The surface this nanobody covered on the 14 kDa phosphohistidine phosphatase was mostly one helix, rich in charged side chains, together with a neighboring strand and nearby loops.

Target: MAGAALSRVPVVQIDGDGVFKYVLLRVRGAGAPHKDVVRGHGWAEYHADLFERTAEELARHGLNCECLGGGRLAHRPEERKIHVYGYSVGFGRADHAVTTEKLKAEYPDYEITWADEGY

Starting nanobody: QLQLVESGGGLVQPGGSLRLSCAASGFTFSDYMMAWVRQPHGKGLEYIATIFKFLGTTWYSDSVKGRFTISRDNAKNTLYLQMNSLKPEDTAMYYCARLRYIRYGIVVGYKGQGTQVTVSS

Computed backbone of the complex, before any changes:
């Protein structure tokens, strides 16, 4: 089955509450189609921290990734809202519309919005 | 001043073993992904072993997998390469490298002066 390790990679892994950096990453295996994933956590001081930690985790399973850009997420679980905005100085702005589509699939009862402005 | 100083190279017979060391200074060693790269005479650089910074995950090229082991001691700012079952094809200058992520991959950010390993009868 092509992409078995890839199919087990979660599309979204983000903190359950707060304002934090995120990156949009493209994950690849051997010869298989890619999977684009969202990673966002408050422990990350830099967007590179998210990229590098994810790259290491994927390498354990023979997968690699490319950073497609970053931004921030404001996750307000009490209001069932997520706002996607900003950019990464080092990697550029992620396509927040793509990130938003993935978040809507994970949080179908949320109000999820995005903007290119902000930091 | 960033420094990477390799040691432990030498002449060894086929089937033998060597342990390379790399003393790092002038930067926070634990913040960086590190590698051993080698250059046979008259040829390009080959990445042979990499060790990541967060979980200590390792990667090896097919040419050395199962024979070489990369490790690091963050308390001593030292990178190691244990080389077993050495072959004449392993003859090369061996460099300690500090790697840097870029958008689509990993590149050598800084490389030491190297230590020569020669495997011959």
């Amino acid at each position: 089955m092509a992409g078995a390790a890839l199919s087990r990679v979660p599309v979204v892994q983000i903190d359950g509450d707060g304002v934090f950096k995120y990156v949009l990453l493209r994950v690849r295996g051997a010869g298989a189609p890619h999977k684009d994933v969202v990673r966002g956590h408050g422990w990350a001081e830099y967007h590179a921290d998210l990229f590098e930690r994810t790259a290491e985790e994927l390498a354990r399973h023979g997968l690699n990734c490319e950073c497609l850009g970053g931004g921030r997420l404001a996750h307000r679980p009490e209001e069932r809202k997520i706002h996607v905005y900003g950019y990464s100085v080092g990697f550029g702005r992620a396509d927040h519309a793509v990130t938003t589509e993935k978040l809507k699939a994970e949080y179908p009862d949320y109000e999820i919005t995005w903007a290119d402005e902000g930091y | 001043q960033l420094q990477l100083v390799e040691s432990g190279g030498g002449l060894v017979q086929p089937g033998g073993s060597l342990r390379l060391s790399c003393a790092a200074s002038g930067f926070t060693f634990s913040d960086y992904m590190m590698a051993w790269v080698r250059q046979p005479h008259g040829k390009g650089l080959e990445y042979i072993a990499t060790i990541f910074k967060f979980l200590g995950t390792t990667w090896y090229s097919d040419s050395v997998k199962g024979r070489f082991t990369i490790s690091r001691d963050n308390a001593k700012n030292t990178l190691y390469l244990q080389m077993n079952s050495l072959k004449p094809e392993d003859t090369a200058m061996y460099y300690c490298a500090r790697l840097r992520y870029i958008r689509y991959g990993i590149v050598v950010g800084y490389k030491g002066q190297g230590t020569q390993v020669t495997v011959s009868s």

None of these binders was made or assayed, so every structure and outcome is a prediction. Numbering runs sequentially along each chain, without an antibody scheme. Each candidate was built from and compared with the template, the best design up to that point.

## Candidate 1: position 53

K53→Y was expected to give a weaker binder. The lysine had formed a salt bridge with target E52, which a neutral tyrosine cannot do. The variant had no reliable binding pose, perhaps because that charge pairing was gone.

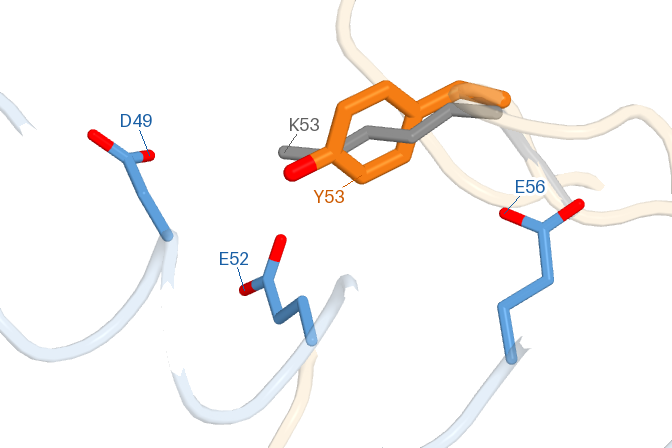
K53→Y overlaid on the template's pose near target D49, E52 and E56, with the old side chain gray, the new one orange and target residues blue. The close-ups each come from a single predicted structure, whose polar contacts are dashed; a bond that most other predictions lack is treated as absent in the text.

## Candidate 2: positions 52 and 57

With F52→Y + T57→Y, a weaker binder was expected. F52 had rested against target E56 and A59, while T57 hydrogen-bonded to target E56 and R60. No dependable pose emerged. A bulky ring may not fit the threonine's place, though the two changes were not separated.

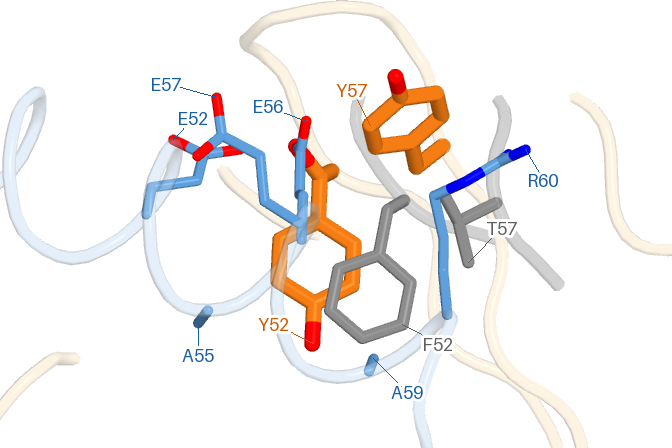
F52→Y and T57→Y beside target A55, E56, A59 and R60.

## Candidate 3: position 104

The Y104→S candidate was expected to be a stronger binder and became the template. Tyrosine had leaned on target E66, whereas serine only grazed it. A small polar group may sit more comfortably beside that acid, but the contacts alone did not explain the gain.

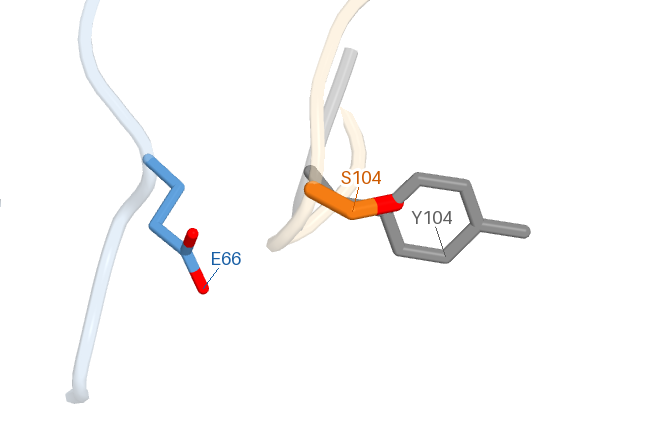
Y104→S next to target E66.

## Candidate 4: position 55

L55→S was expected to make a much weaker binder. Leucine had lain against target E56 and R60 and hydrogen-bonded to both through its backbone. With serine, the pose was uncertain, possibly because it cannot cover the hydrocarbon stems of those charged side chains.

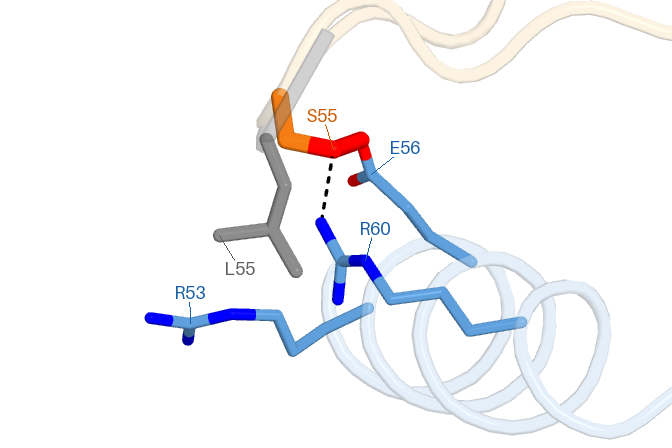
L55→S near target R53, E56 and R60.

## Candidate 5: position 55

For L55→G, the expectation was a far weaker binder. Glycine removed the side chain that had met target E56 and R60, and no convincing pose remained. As with serine, lost nonpolar bulk was a likely cause.

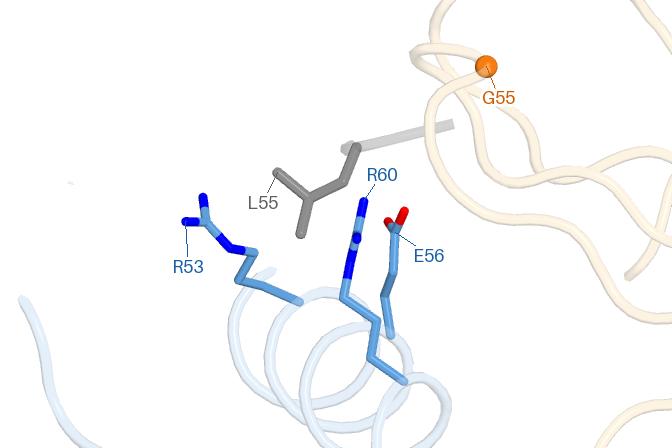
L55→G superimposed on the template's pose by target R53, E56 and R60.

## Candidate 6: positions 52 and 101

F52→Y + Y101→F was expected to yield a much stronger binder, and both changes were carried forward. Y52 kept the contacts with target E56 and A59 and added A55. F101 met target F51, E52 and A55, just as tyrosine had. Broader helix coverage at 52 or shedding a hydroxyl on a partly nonpolar patch at 101 could have helped, but neither change was tested alone.

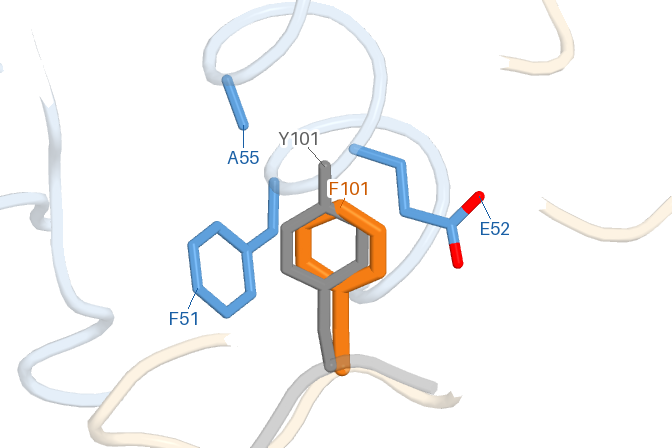
Y101→F against target F51, E52 and A55.

## Candidate 7: positions 56 and 103

A much weaker binder was expected from G56→N + R103→I. G56 had made a backbone hydrogen bond to target E56. R103 had paired its backbone with that of target C67, and had both lain against target F91 and bonded to its backbone. The variant could not be placed reliably. Asparagine may crowd the glycine's spot, and isoleucine lacks arginine's reach and side-chain donors.

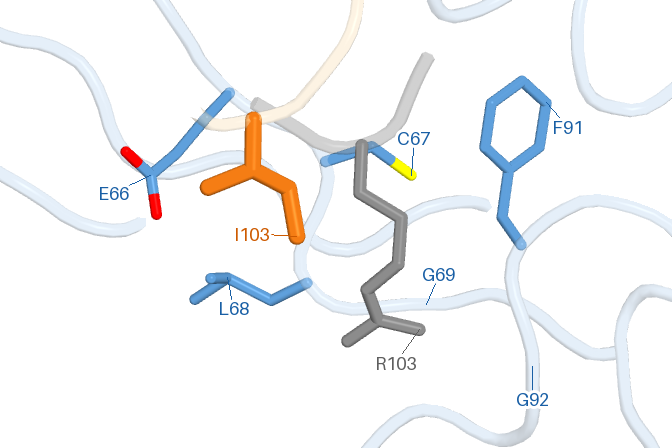
R103→I overlaid on the template's pose near target C67, L68 and F91.

## Candidate 8: positions 54 and 55

The F54→M + L55→V candidate was expected to be a far weaker binder. F54 had nestled against target W43, E52 and R53, and L55 against target E56 and R60. Both replacements were hydrophobic, yet no trustworthy pose resulted, suggesting that shape mattered too.

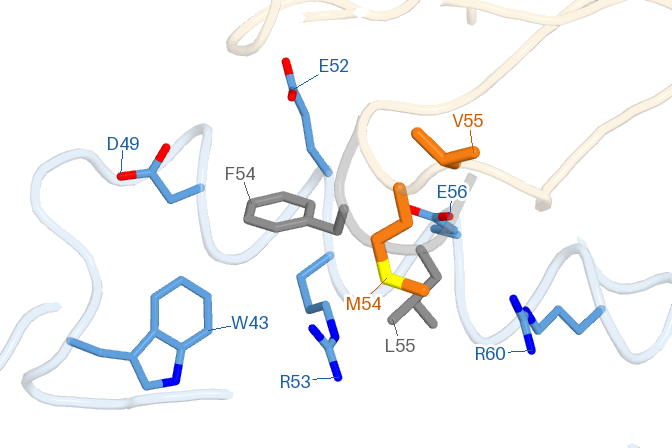
F54→M and L55→V laid onto the template's pose by target W43, E52, R53, E56 and R60.

## Candidate 9: position 101

F101→I was expected to produce a much weaker binder. Isoleucine still touched target F51 and E52 but traded A55 for F91. Elsewhere, binder M33 gained contact with target E52, and binder K53 lost a salt bridge to target D49. A branched side chain may fill this patch poorly compared with a flat ring.

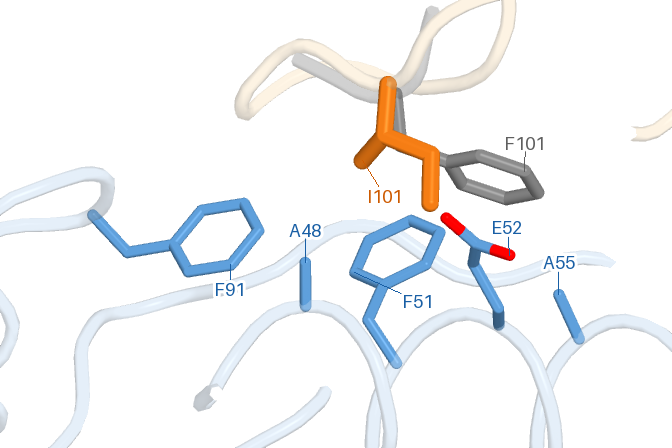
F101→I among target F51, E52, A55 and F91.

## Candidate 10: position 102

With I102→T, the nanobody was expected to be a weaker binder. Both residues merely brushed target F51 and F91, so the contacts offered no clear explanation.

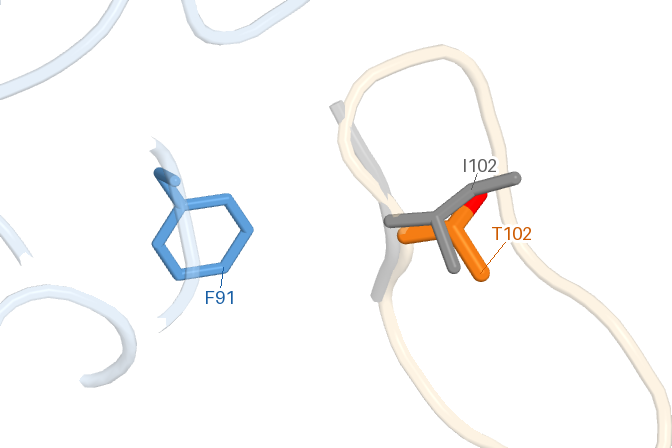
I102→T beside target F91.

## Candidate 11: positions 53 and 106

A stronger binder was expected from K53→R + I106→V, and the pair joined the template. Arginine kept lysine's salt bridges to target D49 and E52, while neither residue at 106 consistently touched the target. Binder L55 lost its backbone hydrogen bond to target R60. Arginine's broad charged group may span two acids better, although an indirect effect of V106 could not be excluded.

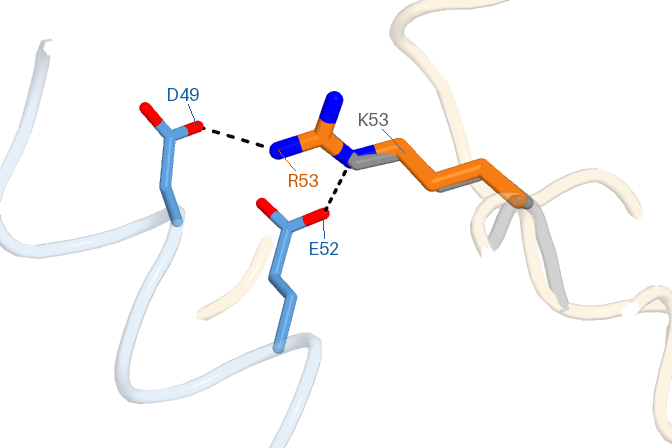
K53→R facing target D49 and E52.

## Candidate 12: position 56

The G56→R candidate was expected to be a much weaker binder. The backbone hydrogen bond to target E56 survived, leaving the drop unexplained by contacts. The loop may need a backbone shape that glycine adopts more easily.

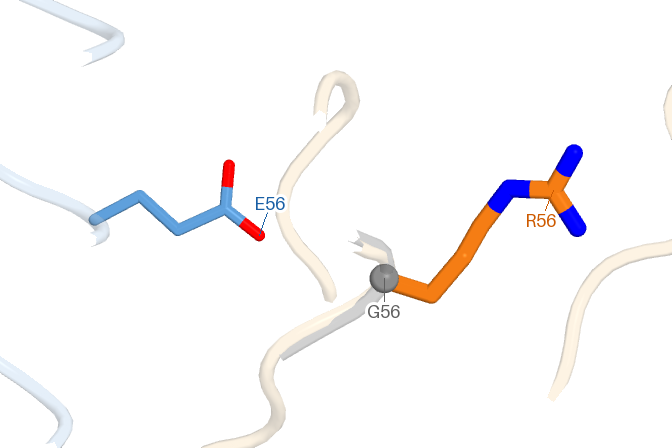
G56→R next to target E56.

## Candidate 13: position 101

F101→R was expected to give a far weaker binder. The ring had covered target F51, E52 and A55, and with arginine the pose became doubtful. Burying a charge against F51 and A55 may have cost more than the nearby acid could repay.

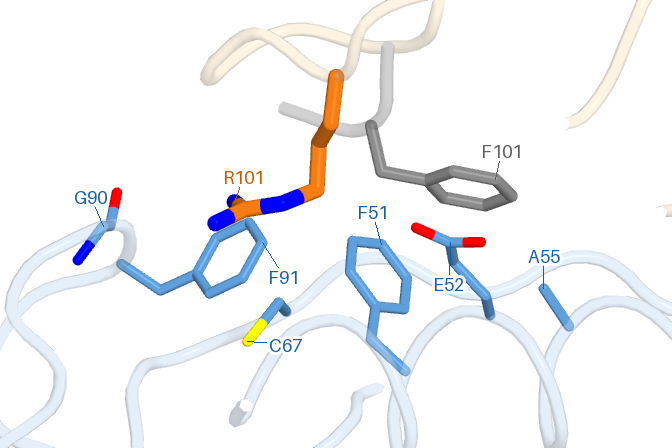
F101→R superimposed on the template's pose near target F51, E52 and A55.

## Candidate 14: position 101

For F101→M, a weaker binder was expected. Methionine held on to target F51 and E52 but lost A55, while binder L55 regained its backbone bond to target R60. The setback was smaller than with isoleucine or arginine, perhaps because a flexible nonpolar chain partly imitates the ring.

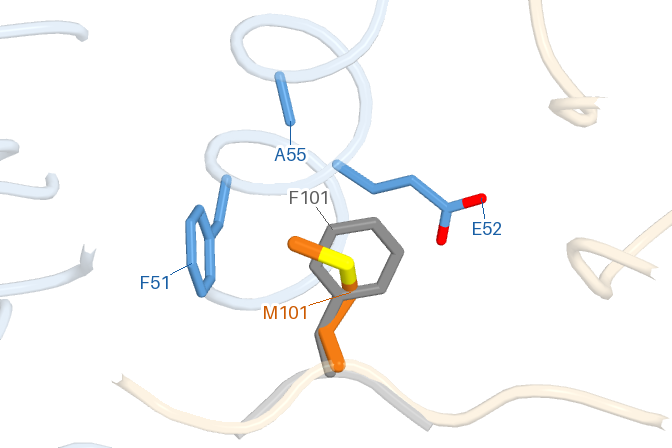
F101→M by target F51, E52 and A55.

## Candidate 15: positions 54 and 55

F54→H + L55→H was expected to make a much weaker binder. F54 had contacted target W43, D49, E52 and R53, and L55 had covered target E56 and R60. No reliable pose was found, and histidine may be too polar for one or both sites.

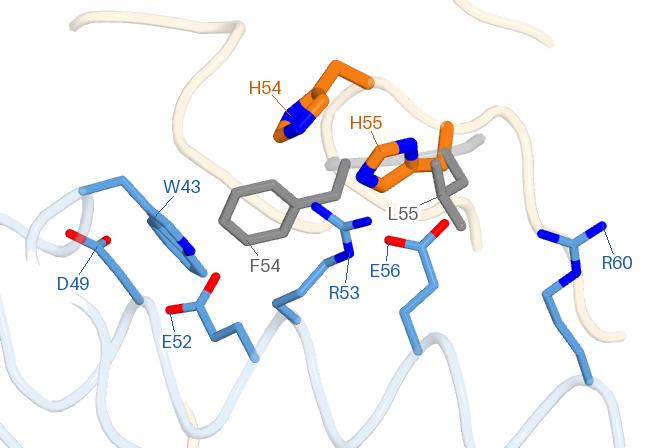
F54→H and L55→H overlaid on the template's pose near target W43, E52, R53, E56 and R60.

## Candidate 16: positions 54 and 103

With F54→M + R103→K, the expectation was a far weaker binder. The ring against target W43 and the helix was gone, as was the arginine that had bonded to the backbones of target C67, L68 and F91. The pose was unresolved. Lysine keeps the charge but offers fewer hydrogen-bonding options, though either change could have been responsible.

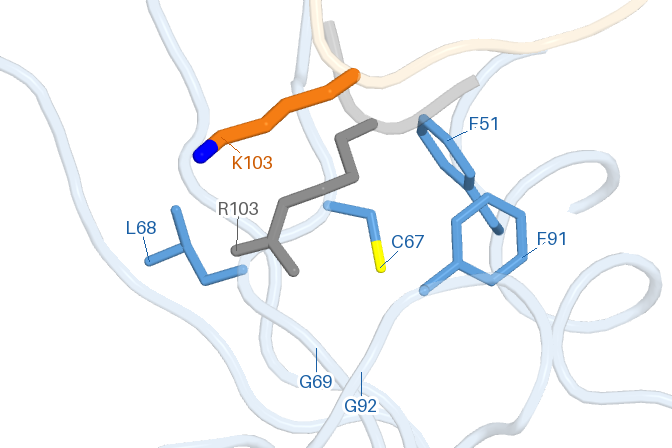
R103→K laid onto the template's pose beside target C67, L68 and F91.

## Candidate 17: positions 52 and 104

The Y52→N + S104→V candidate was expected to be a much weaker binder. Y52 had spanned target A55, E56 and A59, whereas S104 hardly reached target E66. The lost ring seemed the likelier cause, but there was no dependable pose and neither change was isolated.

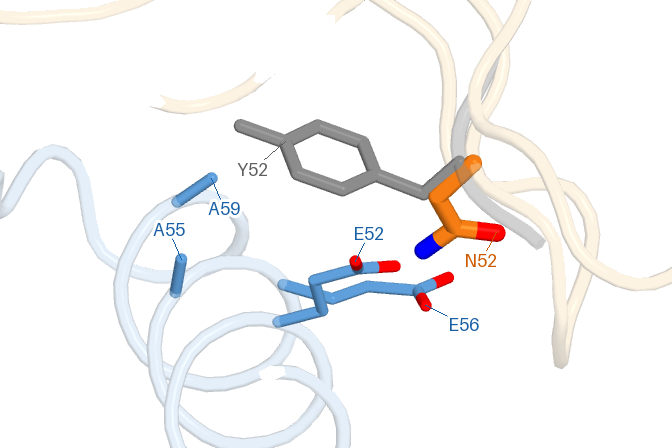
Y52→N superimposed on the template's pose by target A55, E56 and A59.

## Candidate 18: positions 52 and 57

A far weaker binder was expected from Y52→N + T57→N. Besides removing the ring from the target helix, this replaced a threonine that had hydrogen-bonded to target E56 and rested against R60. Placement was again uncertain. The shared Y52→N pointed toward the ring's importance without proving it.

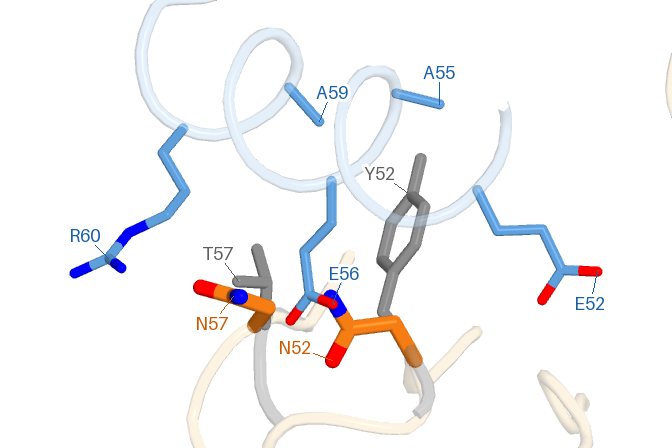
Y52→N and T57→N overlaid on the template's pose near target A55, E56, A59 and R60.

## The resulting design

Candidate 11 was the best overall and was expected to be a much stronger binder than the start. It carried F52→Y + K53→R + Y101→F + Y104→S + I106→V, and its interface was modelled with confidence.

Final nanobody: QLQLVESGGGLVQPGGSLRLSCAASGFTFSDYMMAWVRQPHGKGLEYIATIYRFLGTTWYSDSVKGRFTISRDNAKNTLYLQMNSLKPEDTAMYYCARLRFIRSGVVVGYKGQGTQVTVSS

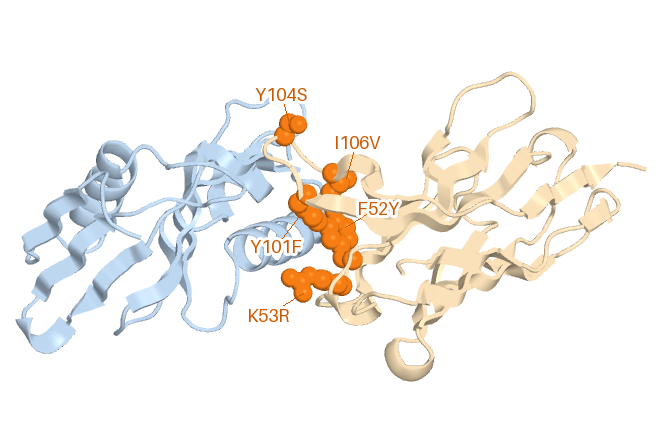
The whole final complex, with the target pale blue, the binder pale orange and side chains that differ from the start as orange spheres.

The predictions favored a binder whose residues 52 to 57 closely followed the target helix. That meant aromatic rings at 52 and 54, a positive charge at 53 facing target D49 and E52, leucine at 55, glycine at 56 and threonine at 57. Target E56 was the hub, hydrogen-bonding to the binder's backbone along 54 to 57.

In the binder's other contact loop, they favored phenylalanine at 101 over target F51 and A55, isoleucine over threonine at 102, arginine at 103 reaching the target backbone, and serine over tyrosine at 104. The preferences at 52, 54, 57 and 103, and for arginine over lysine at 53, rested on paired changes and were less certain. The clearest things to avoid were losing the charge at 53, shrinking L55, putting a large side chain at 56 and giving up the ring at 101.